Student: The target is TomB, the Hha toxicity modulator of Escherichia coli O157:H7.

Target sequence: MDEYSPKRHDIAQLKFLCETLYHDCLANLEESNHGWVNDPTSAINLQLNELIEHIATFALNYKIKYNEDNKLIEQIDEYLDDTFMLFSSYGINMQDLQKWRKSGNRLFRCFVNATKENPASLSC

Starting minibinder: MSREELIEKAEELEKEMKDLRLAREKLREELVEGRGDPEEIKRIIRILFEERNKVVLMIRRVIRAIS

A model of the two together, with the target as the first chain:
């Protein structure tokens, strides 16, 4: 009988959403007109903000459902804050870009550890 | 604040986030169809984005408080 782990499924989905946000943000940085938070007519603005909202909701439901992996949840929170700060201005701030890259790298390291080991472990 | 109170607060914040998104979508529809003053509509959409960002921040704070 195959084992089903709803927690592993939810972590994989959360990882996928965070990876999608990261790659979409990289593509937006390459297009030189960043500031999507401040452009209400931008389709990219709508798409990225819906993804941020989805991640925030998913992380909340994860915390309520499992009440575990506080370090992973904290890293998602930091990553979302840094994403918002990076894209809230009219120009690219190199300090904000550095912070965003570092928090993204830490978050994805947490996901690698969580998906290889028991998600309740000290993996991140 | 109790765990149950924090969860109830979080659910209220999720609803507010959804309501703010729906309001922005309706106003964006007005822009596409050329109804009303486009600069005023853009200004209102920006205000709704700023309010949504506060709601997202509050959701993160509630998550941190749940034990």
């Amino acid at each position: 009988m195959d084992e089903y782990s709803p927690k592993r499924h939810d972590i994989a989905q959360l990882k996928f959403l965070c990876e999608t946000l990261y790659h979409d943000c990289l593509a937006n940085l390459e297009e030189s007109n960043h500031g999507w938070v401040n452009d209400p007519t931008s389709a990219i603005n709508l798409q990225l903000n819906e993804l941020i909202e989805h991640i925030a909701t998913f992380a909340l439901n994860y915390k309520i459902k499992y009440n575990e992996d506080n370090k992973l949840i904290e890293q998602i929170d930091e990553y979302l804050d840094d994403t918002f700060m990076l894209f809230s201005s009219y120009g690219i701030n190199m300090q904000d870009l550095q912070k965003w890259r570092k928090s993204g790298n830490r978050l994805f390291r947490c996901f690698v550890n969580a998906t290889k080991e028991n998600p309740a472990s000290l993996s991140c | 604040m109790s765990r149950e109170e924090l969860i109830e607060k979080a659910e209220e914040l999720e609803k507010e986030m959804k309501d703010l998104r729906l309001a922005r979508e309706k106003l964006r529809e007005e822009l596409v169809e050329g109804r009303g003053d486009p600069e005023e509509i853009k200004r209102i959409i920006r205000i709704l984005f700023e309010e949504r960002n506060k709601v997202v921040l509050m959701i993160r704070r509630v998550i941190r408080a749940i034990s």

How does this binder sit on TomB?

Tutor: All structures and outcomes here come from a prediction model, not from measurement, and real binding may differ. The binder's 67 residues form two helices. Along the first, R3 hydrogen bonds to the backbone of TomB's I64, A10 and E14 lie against TomB's L60, R21 and R24 form salt bridges with TomB's E53, and R28 reaches the backbone of TomB's T41. The second helix runs back, placing F49 against TomB's P40, N53 against its F84, and R60 and R64 beside its acidic D77. This design is our first template, the best so far, on which each mutant is built and against which it is judged.

Student: Is binding preserved, improved, or reduced following N53L in the binder?

Tutor: Greatly reduced, by prediction. The asparagine on helix 2 rests against TomB's F84, but with leucine the binder cannot be placed reliably. Leucine would ordinarily suit an aromatic neighbour, so the contacts leave this unexplained. The template stays.

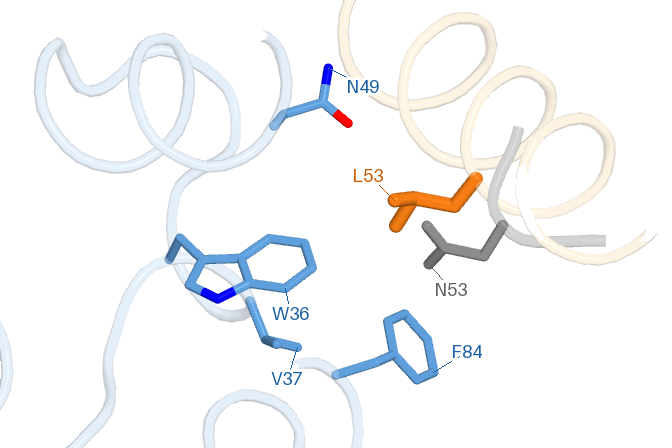
N53L near TomB's W36, V37, N49 and F84, with the old side chain gray, the new one orange and target residues blue. Throughout, dashed lines are the polar contacts of just the one model drawn; the text counts only contacts that most of the models share.

Student: Describe how R46Q+N53I binds compared with the template.

Tutor: It is predicted to bind more tightly, and becomes the template. Glutamine 46, like the arginine, only grazes TomB's P40 and Y90, while isoleucine 53 keeps the contact with TomB's F84. The binder's R24 gains a hydrogen bond to the target's P40 backbone, though its R64 loses a salt bridge. Isoleucine may offer F84 a nonpolar shape that leucine cannot, but this pair alone does not separate the replacements.

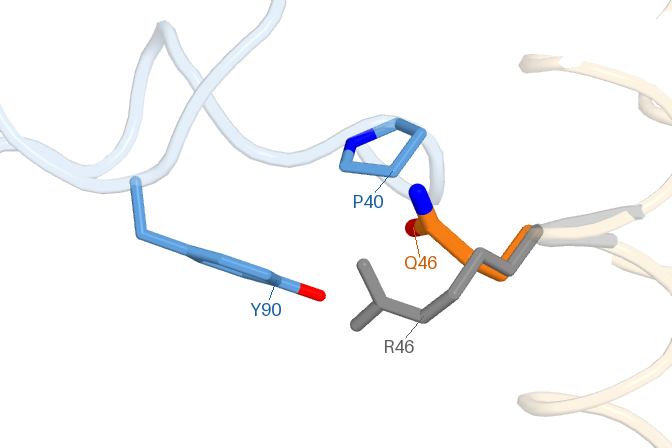
R46Q near TomB's P40 and Y90, with the old binder laid onto the new pose.

Student: Does E14L strengthen binding?

Tutor: Yes, predicted binding strengthens, and L14 joins the template. The glutamate on helix 1 hydrogen bonds to TomB's T57 and touches its L60. Leucine gives up that bond but covers the target's A56, T57 and L60, a largely nonpolar patch that probably prefers a hydrocarbon to a charge. Elsewhere, the binder's R64 regains its salt bridge with TomB's D77, while its R52 loses one with TomB's E53.

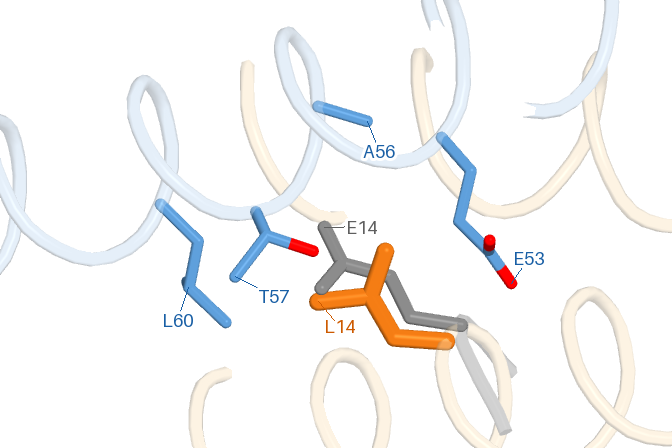
E14L beside TomB's E53, A56, T57 and L60.

Student: Tag the Q46R mutant as better, worse or tie.

Tutor: A predicted tie, so Q46 stays. Restoring arginine adds a hydrogen bond to the backbone of TomB's N38 and closer contact with its P40, to no evident benefit. This suggests that N53I supplies the earlier pair's gain.

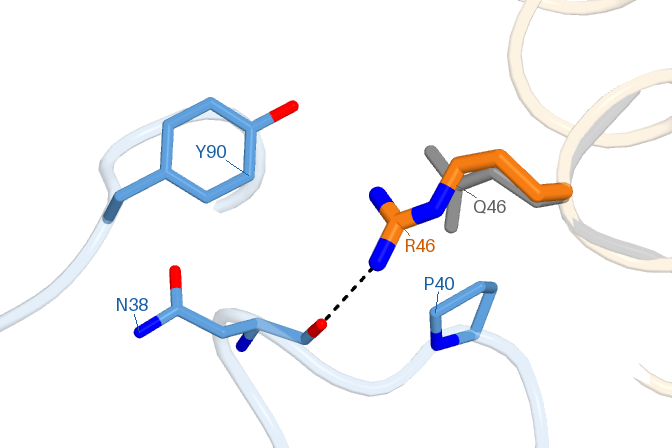
Q46R beside TomB's N38, P40 and Y90.

Student: Is binding preserved, improved, or reduced with E25F?

Tutor: Preserved, in the model. Both side chains reach from helix 1 to TomB's L46. Phenylalanine also removes a negative charge close to TomB's E50, but that repulsion seems to cost little. The template keeps E25.

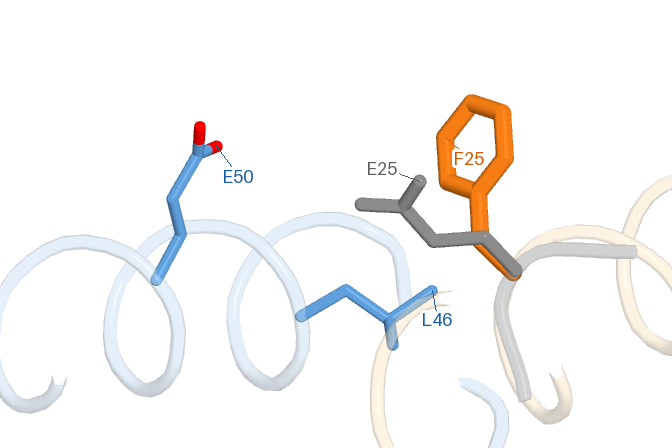
E25F next to TomB's L46 and E50.

Student: How does R3Y+I45H bind compared with the template?

Tutor: Far more weakly, by prediction, so neither is kept. In the template, R3 bonds to the backbone of TomB's I64, and I45 meets TomB's P40 and T41 at the opposite end of the interface. The mutant has no dependable bound arrangement, and either replacement could be responsible.

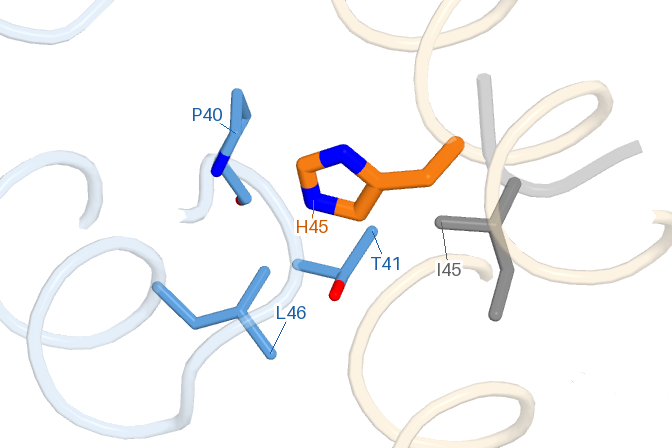
I45H near TomB's P40, T41 and L46.

Student: Does F49H+S67Q strengthen binding?

Tutor: No, modelled binding gets weaker, and the template stands. Histidine 49 still meets TomB's P40, and the terminal glutamine makes a backbone hydrogen bond to TomB's N67. However, the binder's R3 and R24 lose their bonds to the target backbone. A more polar ring may suit the proline less well, though its effect is not isolated.

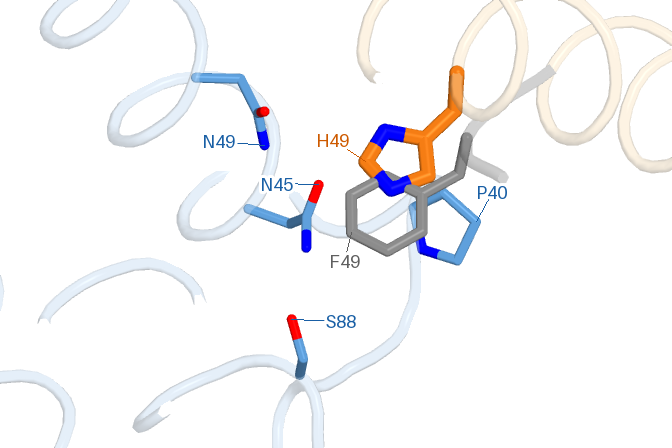
F49H among TomB's P40, N45, N49 and S88.

Student: Better, worse or tie for R21Y+L31Y?

Tutor: Worse, by a large predicted margin, so both are dropped. On helix 1, R21 lies along TomB's N49 and E50 and pairs with its E53, while L31 touches TomB's T41. With both tyrosines, no trustworthy complex emerges, so there are no new contacts to show which is at fault.

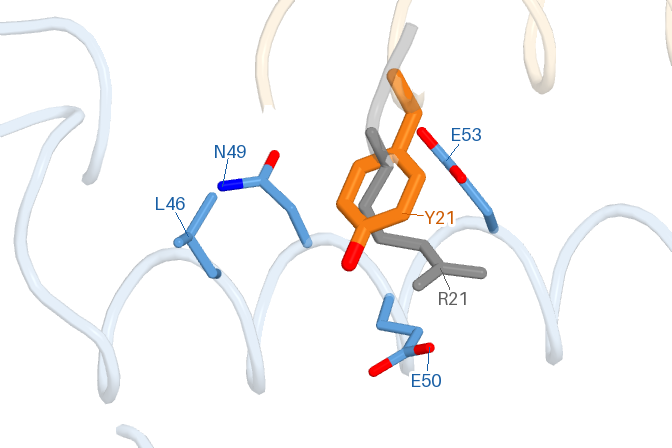
R21Y near TomB's L46, N49, E50 and E53.

Student: Is binding preserved, improved, or reduced following M17H+R21V?

Tutor: Sharply reduced in the prediction, leaving the template unchanged. Histidine 17 hardly reaches TomB's E53, where methionine rests. Valine 21 retains TomB's N49 but loses its E50 and E53, salt bridge included. The binder's L14 also parts from TomB's A56 and T57. Together, the replacements seem to leave this target helix poorly covered.

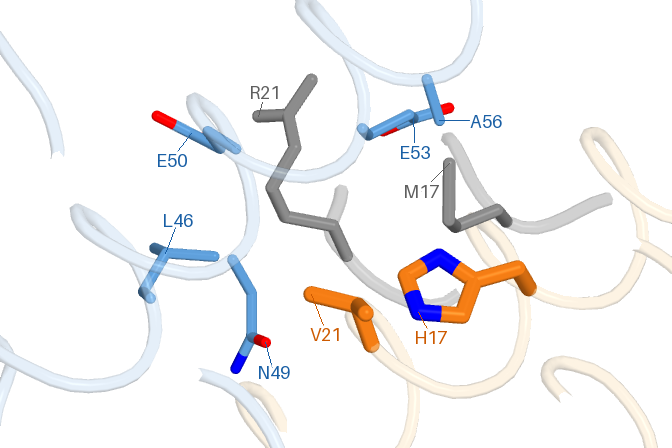
M17H+R21V facing TomB's L46, N49, E50, E53 and A56.

Student: Describe how R60G binds relative to the template.

Tutor: It is expected to bind more tightly, and becomes the template. That is surprising, since this helix 2 arginine forms salt bridges with TomB's D77 and D81, while glycine scarcely contacts D77 and usually destabilizes helices. However, the binder's V56 now meets TomB's F84, and its L57 meets TomB's D81. Removing a bulky side chain may let the helix settle closer.

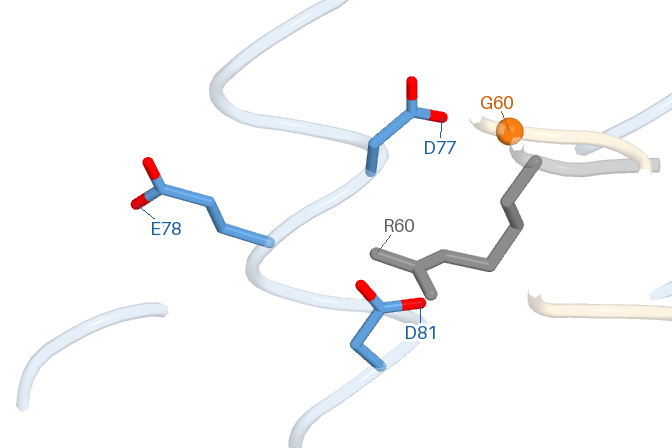
R60G opposite TomB's D77, E78 and D81.

Student: Does A10M+I59L strengthen binding?

Tutor: No, computed binding is much weaker, and neither carries forward. The template's small A10 sits against TomB's L60, while its I59 only brushes TomB's A56. Methionine might crowd a tight spot, but with paired replacements and no reliable placement of the mutant, that is a guess.

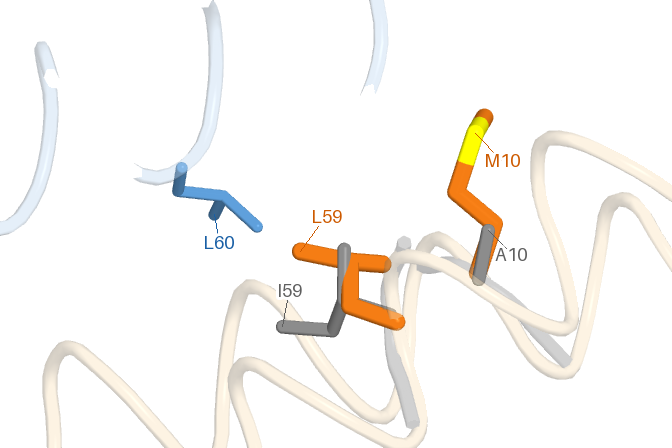
A10M+I59L near TomB's L60, with the old binder laid onto the new pose.

Student: Which tag fits R24V: better, worse or tie?

Tutor: Worse, as modelled, so R24 stays. From helix 1, arginine hydrogen bonds to TomB's N45 and the backbone of its P40, and touches its L46. Valine keeps only the L46 contact, and the binder's L31 comes away from TomB's T41. Arginine's reach and hydrogen bond donors probably matter in this template.

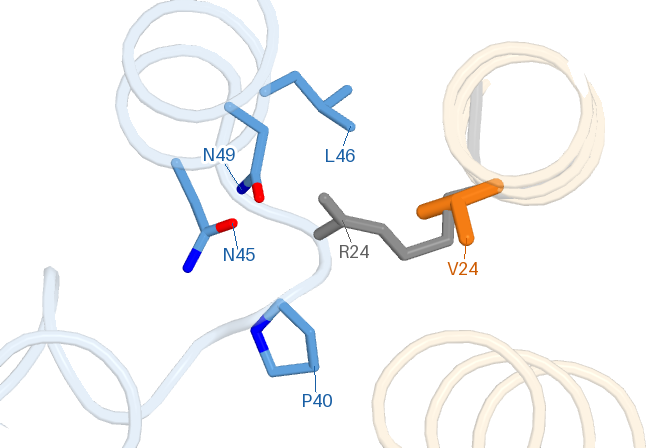
R24V beside TomB's P40, N45, L46 and N49.

Student: Is binding preserved, improved, or reduced with R28T+R64K?

Tutor: Heavily reduced, by prediction, so both arginines remain. The binder's R28 bonds to the backbone of TomB's T41 and touches its A43 and L46, whereas threonine merely touches T41. Lysine 64 stays against TomB's E74 but lacks the salt bridge to its D77. The binder's R21 loses contacts too, suggesting a wider shift that cannot be assigned to either replacement.

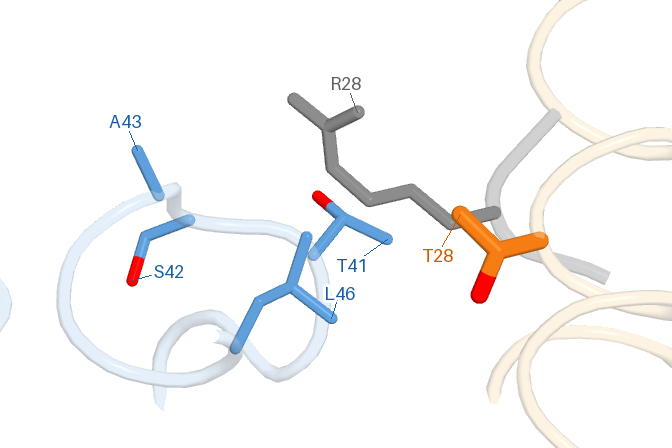
R28T by TomB's T41, S42, A43 and L46.

Student: How does R21Y+R52L compare with the template?

Tutor: It is predicted to bind far more tightly, and becomes the template. Tyrosine 21 gives up the salt bridge but spreads across TomB's L46, N49, E50 and E53. Leucine 52 loses arginine's hydrogen bonds to TomB's N49 and stays against its F84. The binder's M17, L31 and V32 gain contacts with TomB's I52, P40 and T41 respectively, although its R24 loses its hydrogen bonds.

Since R21Y fares badly alongside L31Y, context seems to matter. Perhaps the smaller residue at 52 leaves room for the ring around TomB's N49, but neither replacement is tested alone.

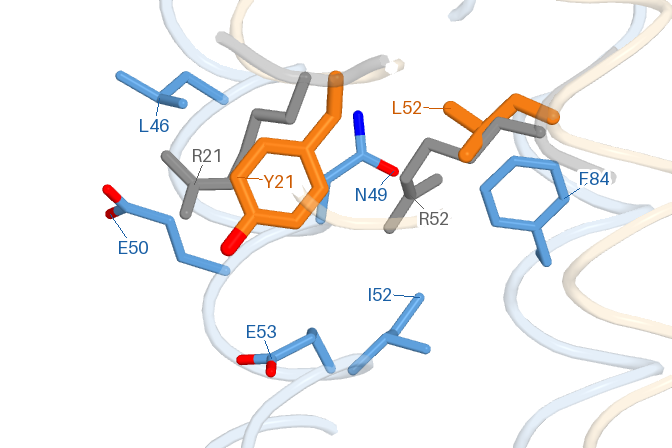
R21Y+R52L among TomB's L46, N49, E50, I52, E53 and F84.

Student: Does L14T+G60K strengthen binding?

Tutor: No, expected binding falls steeply, and the template holds. The mutant finds no convincing position on the target. Threonine shrinks the nonpolar side chain covering TomB's A56 and T57, while lysine restores bulk near its D77. Each plausibly undoes an earlier gain, though their shares are unknown.

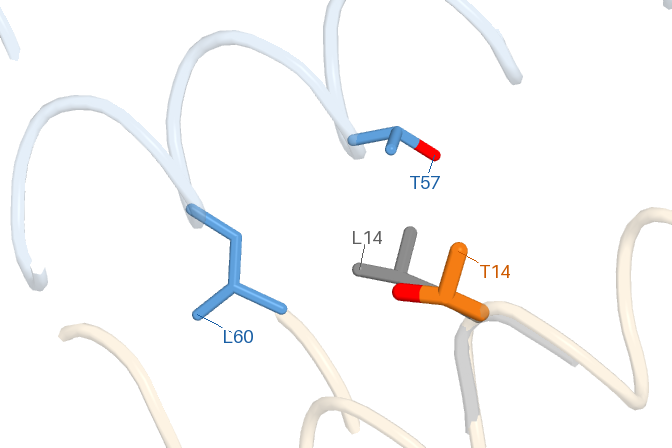
L14T near TomB's T57 and L60, with the old binder laid onto the new pose.

Student: Tag R3Y on its own: better, worse or tie.

Tutor: Much worse in the model, so R3 stays. Arginine at the start of helix 1 bonds to the backbone of TomB's I64, and with tyrosine the whole binder's placement becomes uncertain. Arginine may anchor this end. R3Y could therefore account for the R3Y+I45H result, although that does not clear I45H.

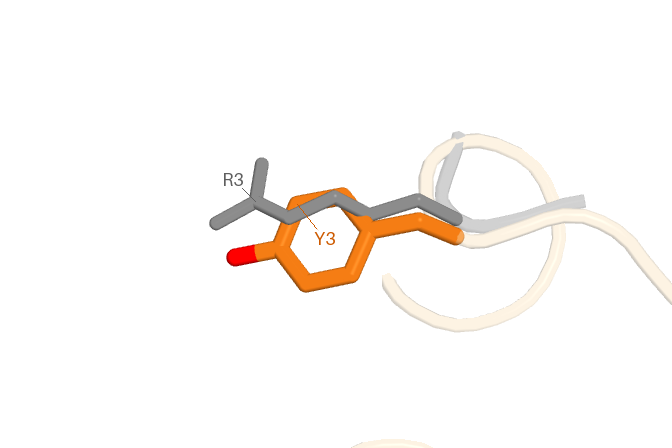
R3Y with the old binder laid onto the new pose and no target residue close enough to draw.

Student: Is binding preserved, improved, or reduced following I63L+S67P?

Tutor: Preserved, by prediction, and the template is unchanged. Leucine 63 keeps isoleucine's contacts with TomB's L60 and K63 and adds its A59, I73 and D77. Proline 67 loses the backbone hydrogen bond to TomB's N67, and the binder's R3 switches from the target's I64 backbone to that of K63. Gains and losses may cancel, or both may be minor.

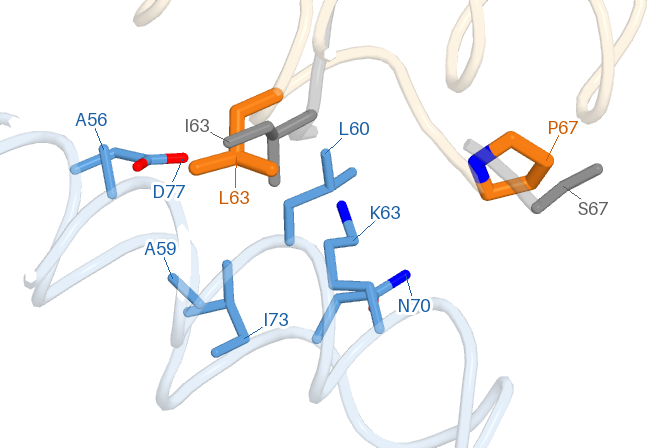
I63L+S67P near TomB's A59, L60, K63, N70, I73 and D77.

Student: Describe how I45M binds compared with the template.

Tutor: It is computed to bind more weakly, so I45 stays. Isoleucine on helix 2 only skims TomB's P40, whereas methionine reaches its T41. Some other contacts appear, but the binder's M17 loses TomB's I52, and its Y21 loses TomB's L46 and N49. Extra reach at the edge may disturb the fit in the middle.

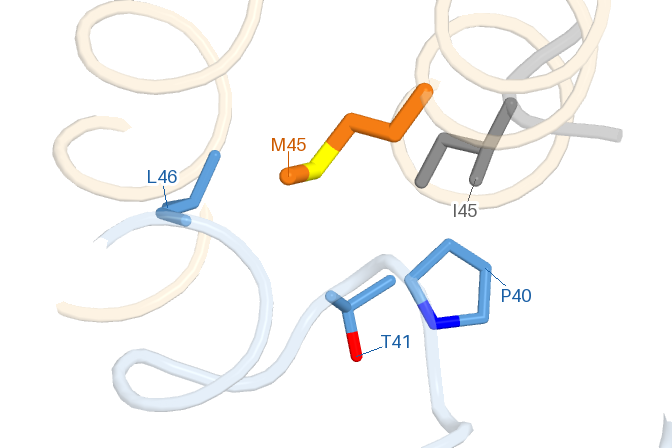
I45M beside TomB's P40, T41 and L46.

Student: Which design ranks best overall?

Tutor: The one carrying E14L+R21Y+R46Q+R52L+N53I+R60G. It is predicted to bind far better than the start, with a confidently modelled interface.

Its sequence: MSREELIEKAEELLKEMKDLYLAREKLREELVEGRGDPEEIKRIIQILFEELIKVVLMIGRVIRAIS

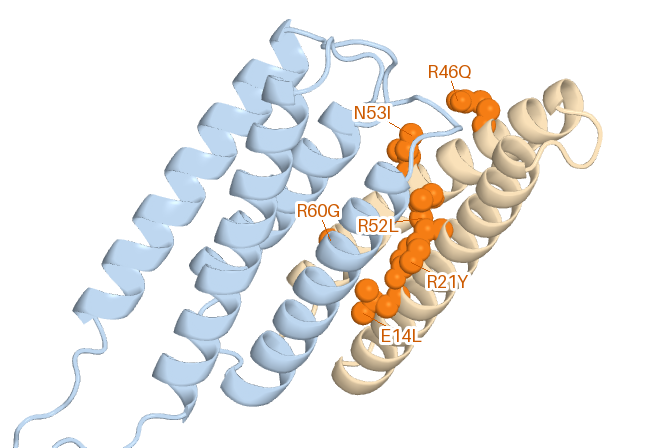
The whole final complex, with TomB pale blue, the binder pale orange and side chains that differ from the start as orange spheres.

Student: What does TomB want from a binder?

Tutor: The predictions favor a largely nonpolar middle with polar anchors at the ends. On helix 1, that means L14 over TomB's A56 and T57, M17 against its I52 and E53, and Y21, paired with the binder's L52, across the target's L46 to E53. On helix 2, F49, L52, I53 and V56 gather around TomB's F84, and glycine at binder position 60 outranks an arginine that makes salt bridges. Toward the ends, they favor keeping R3 and R28 for the target backbone and R64 for TomB's D77, with only R3 tested alone. Binder positions 25, 46, 63 and 67 tolerate at least some change.

They disfavor tyrosine at binder position 3, leucine at 53, methionine at 45, and valine at 24 where arginine makes hydrogen bonds. Paired replacements also caution against histidine at 17 or 49, shorter side chains at 14, 21 or 28, and more bulk at 10, 31 or 60. Although this face of TomB is acidic, close fit appears to count for more than added salt bridges.